Side-chain replacements in a minibinder against an archaeal DUF3368 domain-containing protein

The target was a DUF3368 domain-containing protein from Archaea.

Target sequence: MPVIDASVLIVSGKSGRLALLKELFGSVTVSKEVRDEALRKPGSAEAIALENAVKENWVVVKGTSPPDGTLGKGESSSISLAIQEKDILIIDDRKVAFVASTMGMECRGTPYLLFLGLKRGIIRDRKETIELLAVFVANGLYLSSDVIAEFYALLERM

Starting binder sequence: MEEEEEELEEKWEILASGVAFLKELREEARDYPNDKTMRKNYIDLAINLLEQIEEVIEELPDDFEDDEYEEIREEAEDLLEEYEEERKKR

Predicted structure:
Amino acid sequence: MPVIDASVLIVSGKSGRLALLKELFGSVTVSKEVRDEALRKPGSAEAIALENAVKENWVVVKGTSPPDGTLGKGESSSISLAIQEKDILIIDDRKVAFVASTMGMECRGTPYLLFLGLKRGIIRDRKETIELLAVFVANGLYLSSDVIAEFYALLERM
Amino acid sequence: MEEEEEELEEKWEILASGVAFLKELREEARDYPNDKTMRKNYIDLAINLLEQIEEVIEELPDDFEDDEYEEIREEAEDLLEEYEEERKKR
Repeated sequence: MPVIDASVLIVSGKSGRLALLKELFGSVTVSKEVRDEALRKPGSAEAIALENAVKENWVVVKGTSPPDGTLGKGESSSISLAIQEKDILIIDDRKVAFVASTMGMECRGTPYLLFLGLKRGIIRDRKETIELLAVFVANGLYLSSDVIAEFYALLERM
Repeated sequence: MEEEEEELEEKWEILASGVAFLKELREEARDYPNDKTMRKNYIDLAINLLEQIEEVIEELPDDFEDDEYEEIREEAEDLLEEYEEERKKR
């Protein structure tokens, strides 16, 4: 199962689009630490969306071995879970993604999810894809220039 | 030497793609004349992209003689000026 980091859950939940993960992957997994971080604000849109997704059994909460490093608890647990799952890690933090990639893990960010949604017909067209990116940024997604450029290059090749 | 040239080429490509995307964001925002939330979202994304592009421009050498790069740089600077008022509000 694809492993989802806390920032991805929070941004997609705030944006009303947590279900995009279900449509892309069927089911996804998060660590207990990541779940706790995403539920930190009770009654929030992201907390409600995550609680429903867990109740509906398409977000699966799993425990992991304690991480050895000094990364944040959520970040270390996401890496450990991705190793355990032998699957992709969905994460937007570039420092954590770099650490994970040095361990041979496949890492993709939120912009890649939007591109994949467009490619699979879950997102209707280029306009809706860009619109959703703008909504995610408004809800806390941070993008570096190279990530934005890569996203645009992917759209141009379609 | 070759590693530095490759890094410069990547920065040029980031700049070119960023400028092209920014122009598209500007056009897309025009589709929402009565939706202040969506117009704000597009402007915020454009400003975020401009902030990153500005950093890339500062890392590029001033003495690079390439008409394509100079054109892209000028377009980026024009876009920075166009959004100046919105950037001050942030």

All structures and effects on binding described here were predicted computationally, and none was measured.

The first variant, F to Y at position 21 in the binder's first helix, was predicted to be severely damaging. F21 had rested against target I130, L133, I148, F151 and Y152, whereas the tyrosine variant could not be placed reliably on the target. The added hydroxyl probably had neither room nor a hydrogen-bonding partner on this nonpolar patch. The starting design remained the baseline.

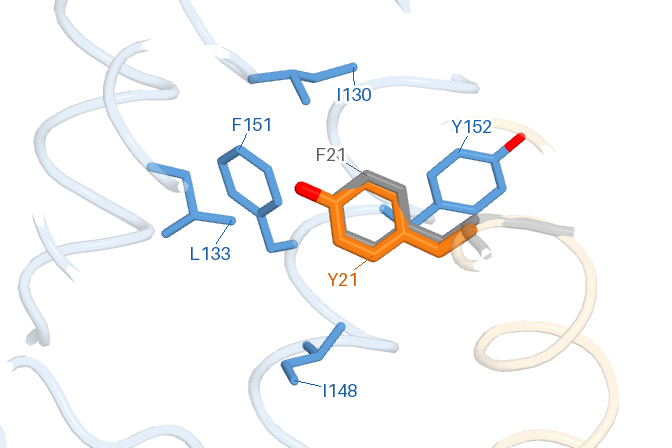
F to Y at position 21, overlaid on the earlier pose near target I130, L133, I148, F151 and Y152, with the old side chain gray, the new one orange and target residues blue. Each close-up shows one of several predicted models, with close polar atoms joined by dashes; only those that persist from model to model count as bonds in the text.

Replacing M with R at position 38, in the second helix, was computed to be favorable. The methionine had touched target E131 and V135; the arginine left V135 but stayed against E131 and formed a salt bridge with it. Elsewhere, binder Y42 gained contact with target A134, while binder Y32 lost its hydrogen bond to E131, and binder D31 and N41 no longer packed against target K127 and A138, respectively. The new charge pairing plausibly outweighed these losses, and the variant became the baseline.

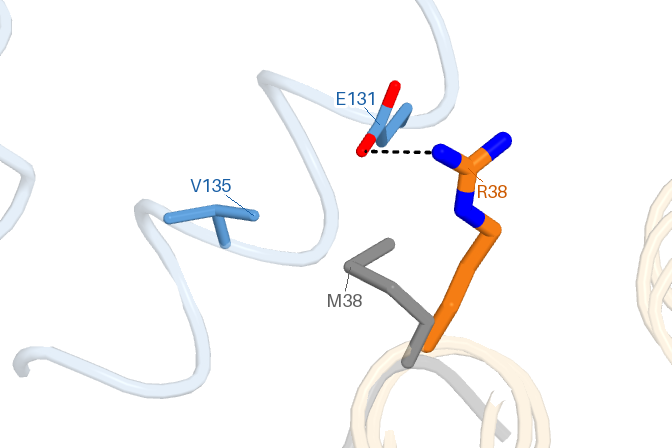
M to R at position 38, with target E131 and V135.

E to D at position 24, in the first helix, was predicted to be harmful. Both acids formed a salt bridge with target R126 and a hydrogen bond with Y152, and both lay near the like charge of E156. The shorter aspartate, however, packed against Y152 instead of R126 and I130. This suggested that the length of glutamate mattered as well as its charge, and E24 was kept.

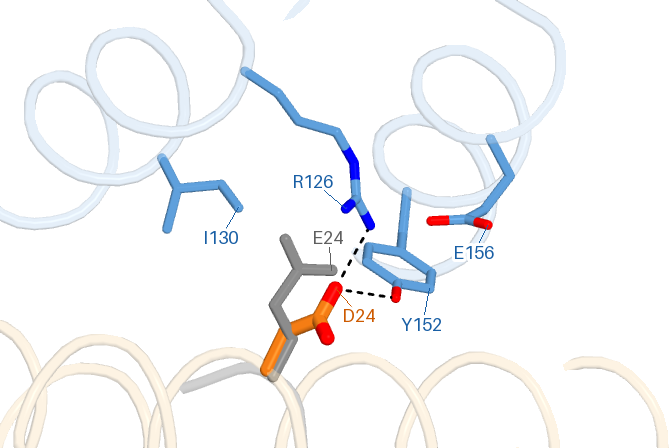
E to D at position 24, with target R126, I130, Y152 and E156.

A change from L to R at position 45, in the second helix, was computed to be strongly unfavorable. The leucine had lain on target A134 and V137, and with arginine no dependable model of the complex emerged. Burying a charge against these nonpolar residues would be expected to be costly. The baseline was unchanged.

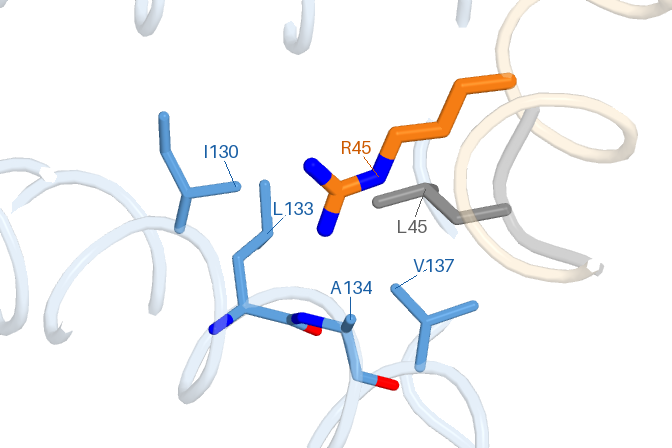
L to R at position 45, overlaid on the earlier pose near target I130, L133, A134 and V137.

At the same site, L to F at position 45 was predicted to be advantageous. The ring preserved the contacts with target A134 and V137 and also reached L133 and I148. Although binder I14 lost contact with target A149, and binder F21 with target L133, the larger nonpolar side chain appeared to fill the space between the target helices more completely. F45 joined R38 in the baseline.

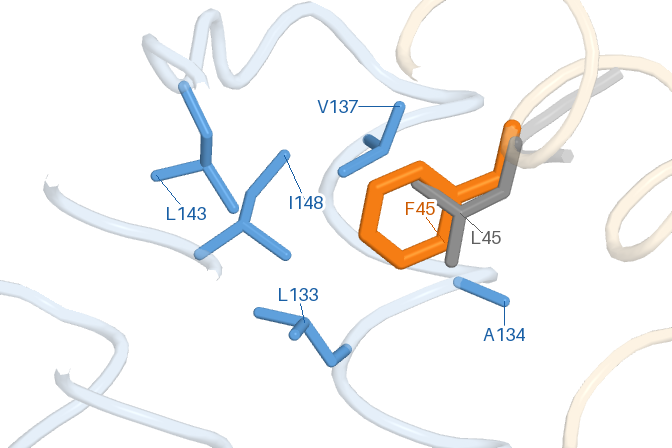
L to F at position 45, with target L133, A134, V137, L143 and I148.

F to M at position 21 was predicted to be tolerated, with no clear gain. Methionine met the same target residues as phenylalanine, I130, I148 and Y152, although a salt bridge between binder E28 and target K127 disappeared. A long, flexible, nonpolar side chain could apparently stand in for the ring. The baseline retained F21.

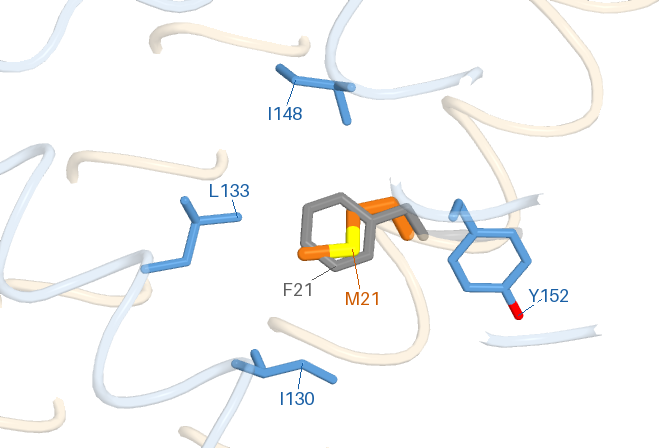
F to M at position 21, with target I130, L133, I148 and Y152.

The variant with L to W at position 49, in the second helix, was computed to be highly unfavorable. Leucine had contacted target S145 and I148, but tryptophan touched only I148, and binder I14 also lost its contact with S145. The bulky indole may have hindered close approach to this target helix, though the modest contact changes did not fully explain so large an effect. The replacement was discarded.

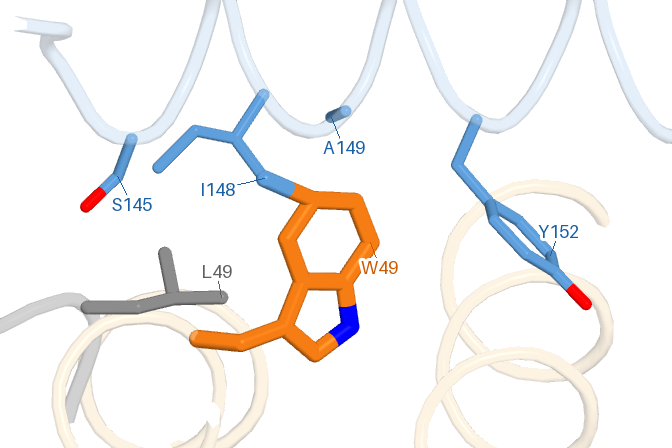
L to W at position 49, with target S145, I148, A149 and Y152.

In the first helix, I to Y at position 14 was predicted to be harmful. Isoleucine had sat against target S145 and D146, whereas tyrosine lay against D146 and A149. Farther away, binder N41 parted from target A134, and binder Y42 from target I130. Accommodating the ring may have shifted the binder enough to loosen its second helix. I14 stayed in the baseline.

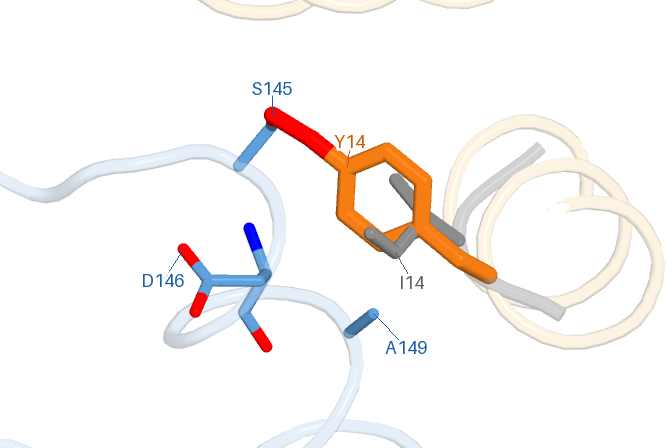
I to Y at position 14, with target S145, D146 and A149.

Q to L at position 52, in the second helix, was computed to be roughly neutral. The glutamine had hydrogen-bonded to the backbone of target L143 and S145 and packed against S144 and S145. The leucine, whose side chain cannot form such bonds, instead lay against target A134 and V135, with the binder in a different pose. The similar outcome therefore did not show that leucine suited the original site, and Q52 may have helped to fix the binder's orientation. The baseline was left as it was.

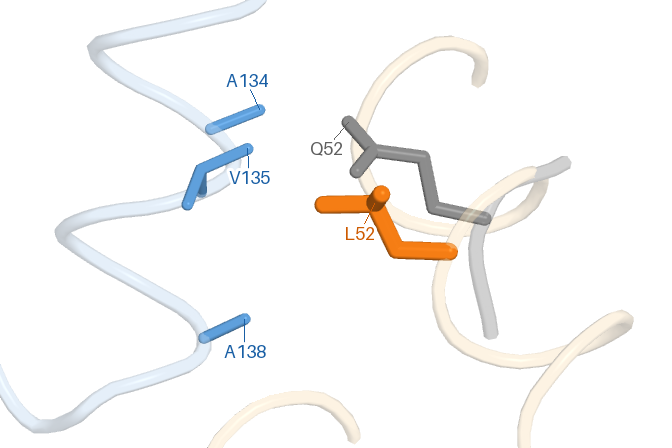
Q to L at position 52, with the old binder overlaid on the new pose near target A134, V135 and A138.

Exchanging I for E at position 14 was predicted to be harmless but brought no clear benefit. Glutamate kept the packing against target S145 and D146 and added hydrogen bonds to S145 and the backbone of D146. It also brought a negative charge close to D146, and binder Y42 lost contact with target I130. These gains and costs may have cancelled, and the replacement was not carried forward.

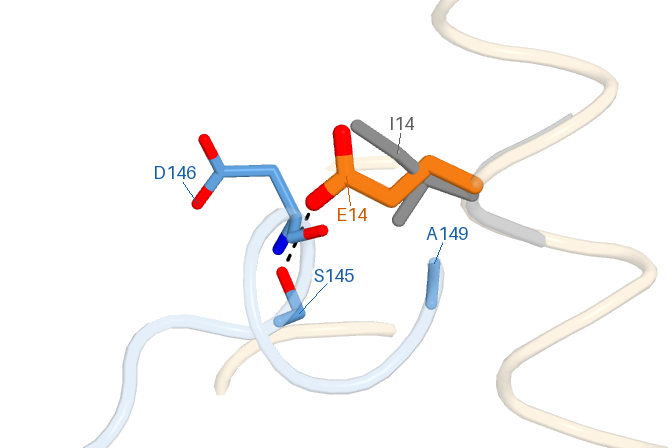
I to E at position 14, with target S145, D146 and A149.

For E to F at position 28, in the first helix, the effect was computed to be unfavorable. Glutamate had packed against target K127 and formed a salt bridge with it. Phenylalanine touched K127 and I130, and binder Y32 also came against K127, but the charge pair was gone. In addition, binder E24 lost its packing against target R126 and I130, and binder N41 against target A134. The new nonpolar contacts seemingly did not make up for these losses, so E28 was kept.

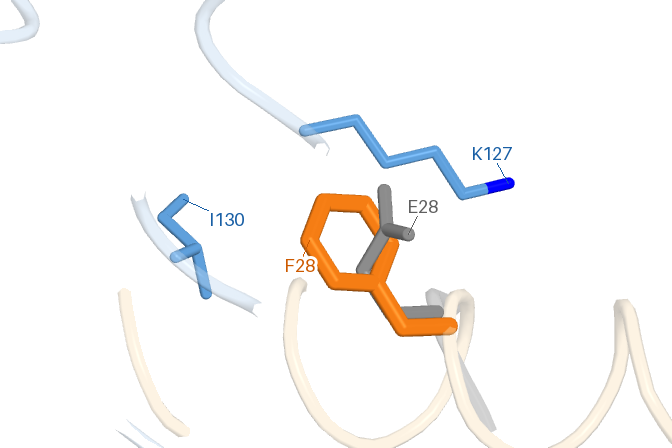
E to F at position 28, with target K127 and I130.

S to L at position 17, also in the first helix, was predicted to be helpful. Serine had touched only target A149, while leucine extended to A153 as well. These alanines lie one helical turn apart, and their small side chains probably left a shallow nonpolar surface that leucine could cover. This variant, carrying L17, R38 and F45, became the baseline.

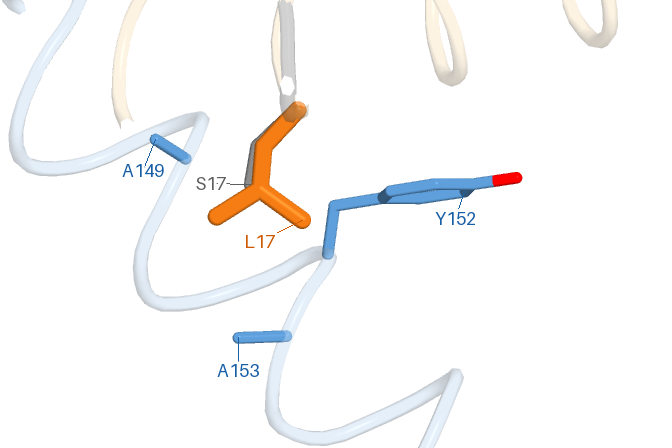
S to L at position 17, with target A149, Y152 and A153.

Substitution of F with E at position 45 was predicted to be very damaging. The ring had contacted target L133, A134, V137 and I148, and without it the binder's placement became uncertain. As with arginine, the likely difficulty was a charge in nonpolar surroundings, so neither sign of charge appeared to suit this site. F45 was retained.

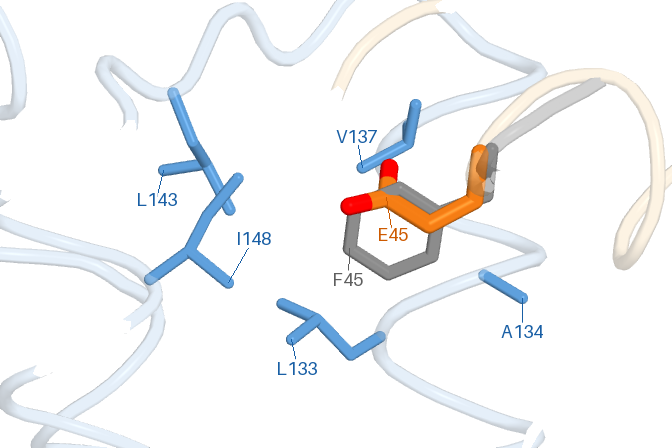
F to E at position 45, overlaid on the earlier pose near target L133, A134, V137, L143 and I148.

F to V at position 21 was computed to be strongly unfavorable. No credible bound arrangement was found once the ring lying against target I130, I148 and Y152 had been removed. Valine is nonpolar, like the tolerated methionine, but was probably too short to span these residues, and its branching is less suited to a helix. The baseline did not change.

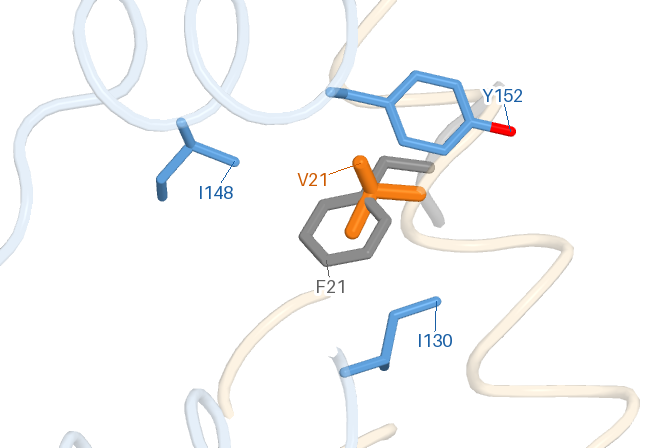
F to V at position 21, overlaid on the earlier pose near target I130, I148 and Y152.

A variant carrying F to W at position 45 was predicted to be severely harmful. In place of the phenylalanine's fit against target L133, A134, V137 and I148, there was no well-defined complex. Since the step from leucine to phenylalanine had helped, the site appeared to have a limit of size or shape that the indole exceeded. The replacement was set aside.

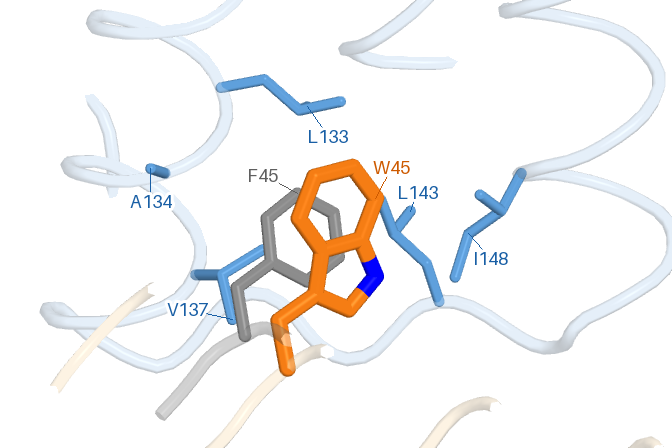
F to W at position 45, overlaid on the earlier pose near target L133, A134, V137, L143 and I148.

With F to S at position 21, the change was computed to be highly unfavorable, and the predicted pose was unreliable. Small and polar, serine presumably left uncovered the surface of target I130, I148 and Y152 that phenylalanine had occupied. Taken with tyrosine, methionine and valine, this pointed to a need for both reach and nonpolar character. F21 remained in the baseline.

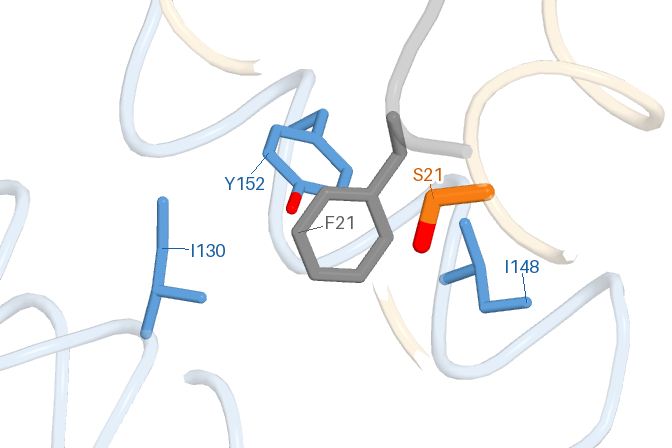
F to S at position 21, with target I130, I148 and Y152.

E to Y at position 24 was predicted to be severely damaging. Glutamate had supplied a salt bridge to target R126, a hydrogen bond to Y152 and packing against R126 and I130; the tyrosine variant had no trustworthy pose. Removing the like charge near target E156 probably could not offset the lost charge pair and added bulk. E24 was again kept.

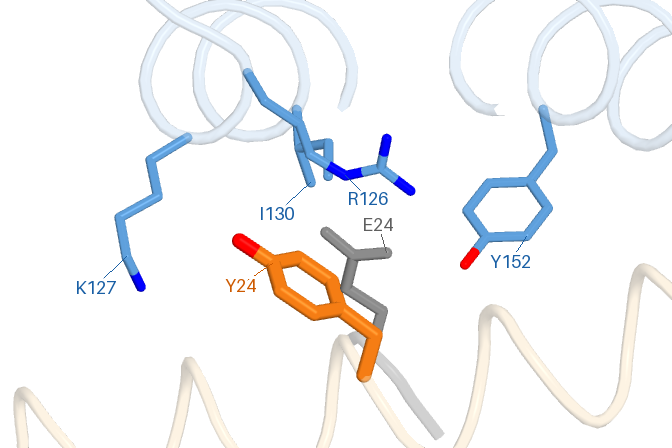
E to Y at position 24, overlaid on the earlier pose near target R126, K127, I130 and Y152.

The best design overall combined M to R at position 38, L to F at position 45 and S to L at position 17. It was computed to be far more favorable than the starting design, and its interface was predicted with confidence.

Final binder sequence: MEEEEEELEEKWEILALGVAFLKELREEARDYPNDKTRRKNYIDFAINLLEQIEEVIEELPDDFEDDEYEEIREEAEDLLEEYEEERKKR

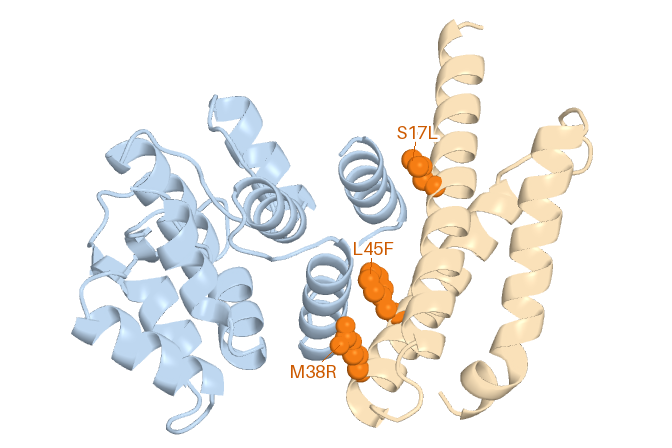
The final complex, with the target pale blue, the binder pale orange and the side chains that differ from the start shown as orange spheres.

Taken together, the predictions favored a closely fitted nonpolar center. Binder position 21 called for phenylalanine or methionine against target I130, I148 and Y152, and position 45 did best with phenylalanine against target L133, A134, V137 and I148. Leucine suited position 49, beside target S145 and I148, and position 17, over target A149 and A153. Around this center, the predictions favored complementary charges: binder E24 with target R126, binder E28 with target K127, and binder R38 with target E131. Position 14 accepted isoleucine or glutamate, and glutamine at position 52 supplied backbone hydrogen bonds in the retained pose.

The replacements to avoid, according to the predictions, were short or hydroxyl-bearing side chains at position 21, either charge at position 45, tryptophan at positions 45 and 49, a shorter acid at position 24, and the aromatic rings tried at positions 14, 24 and 28.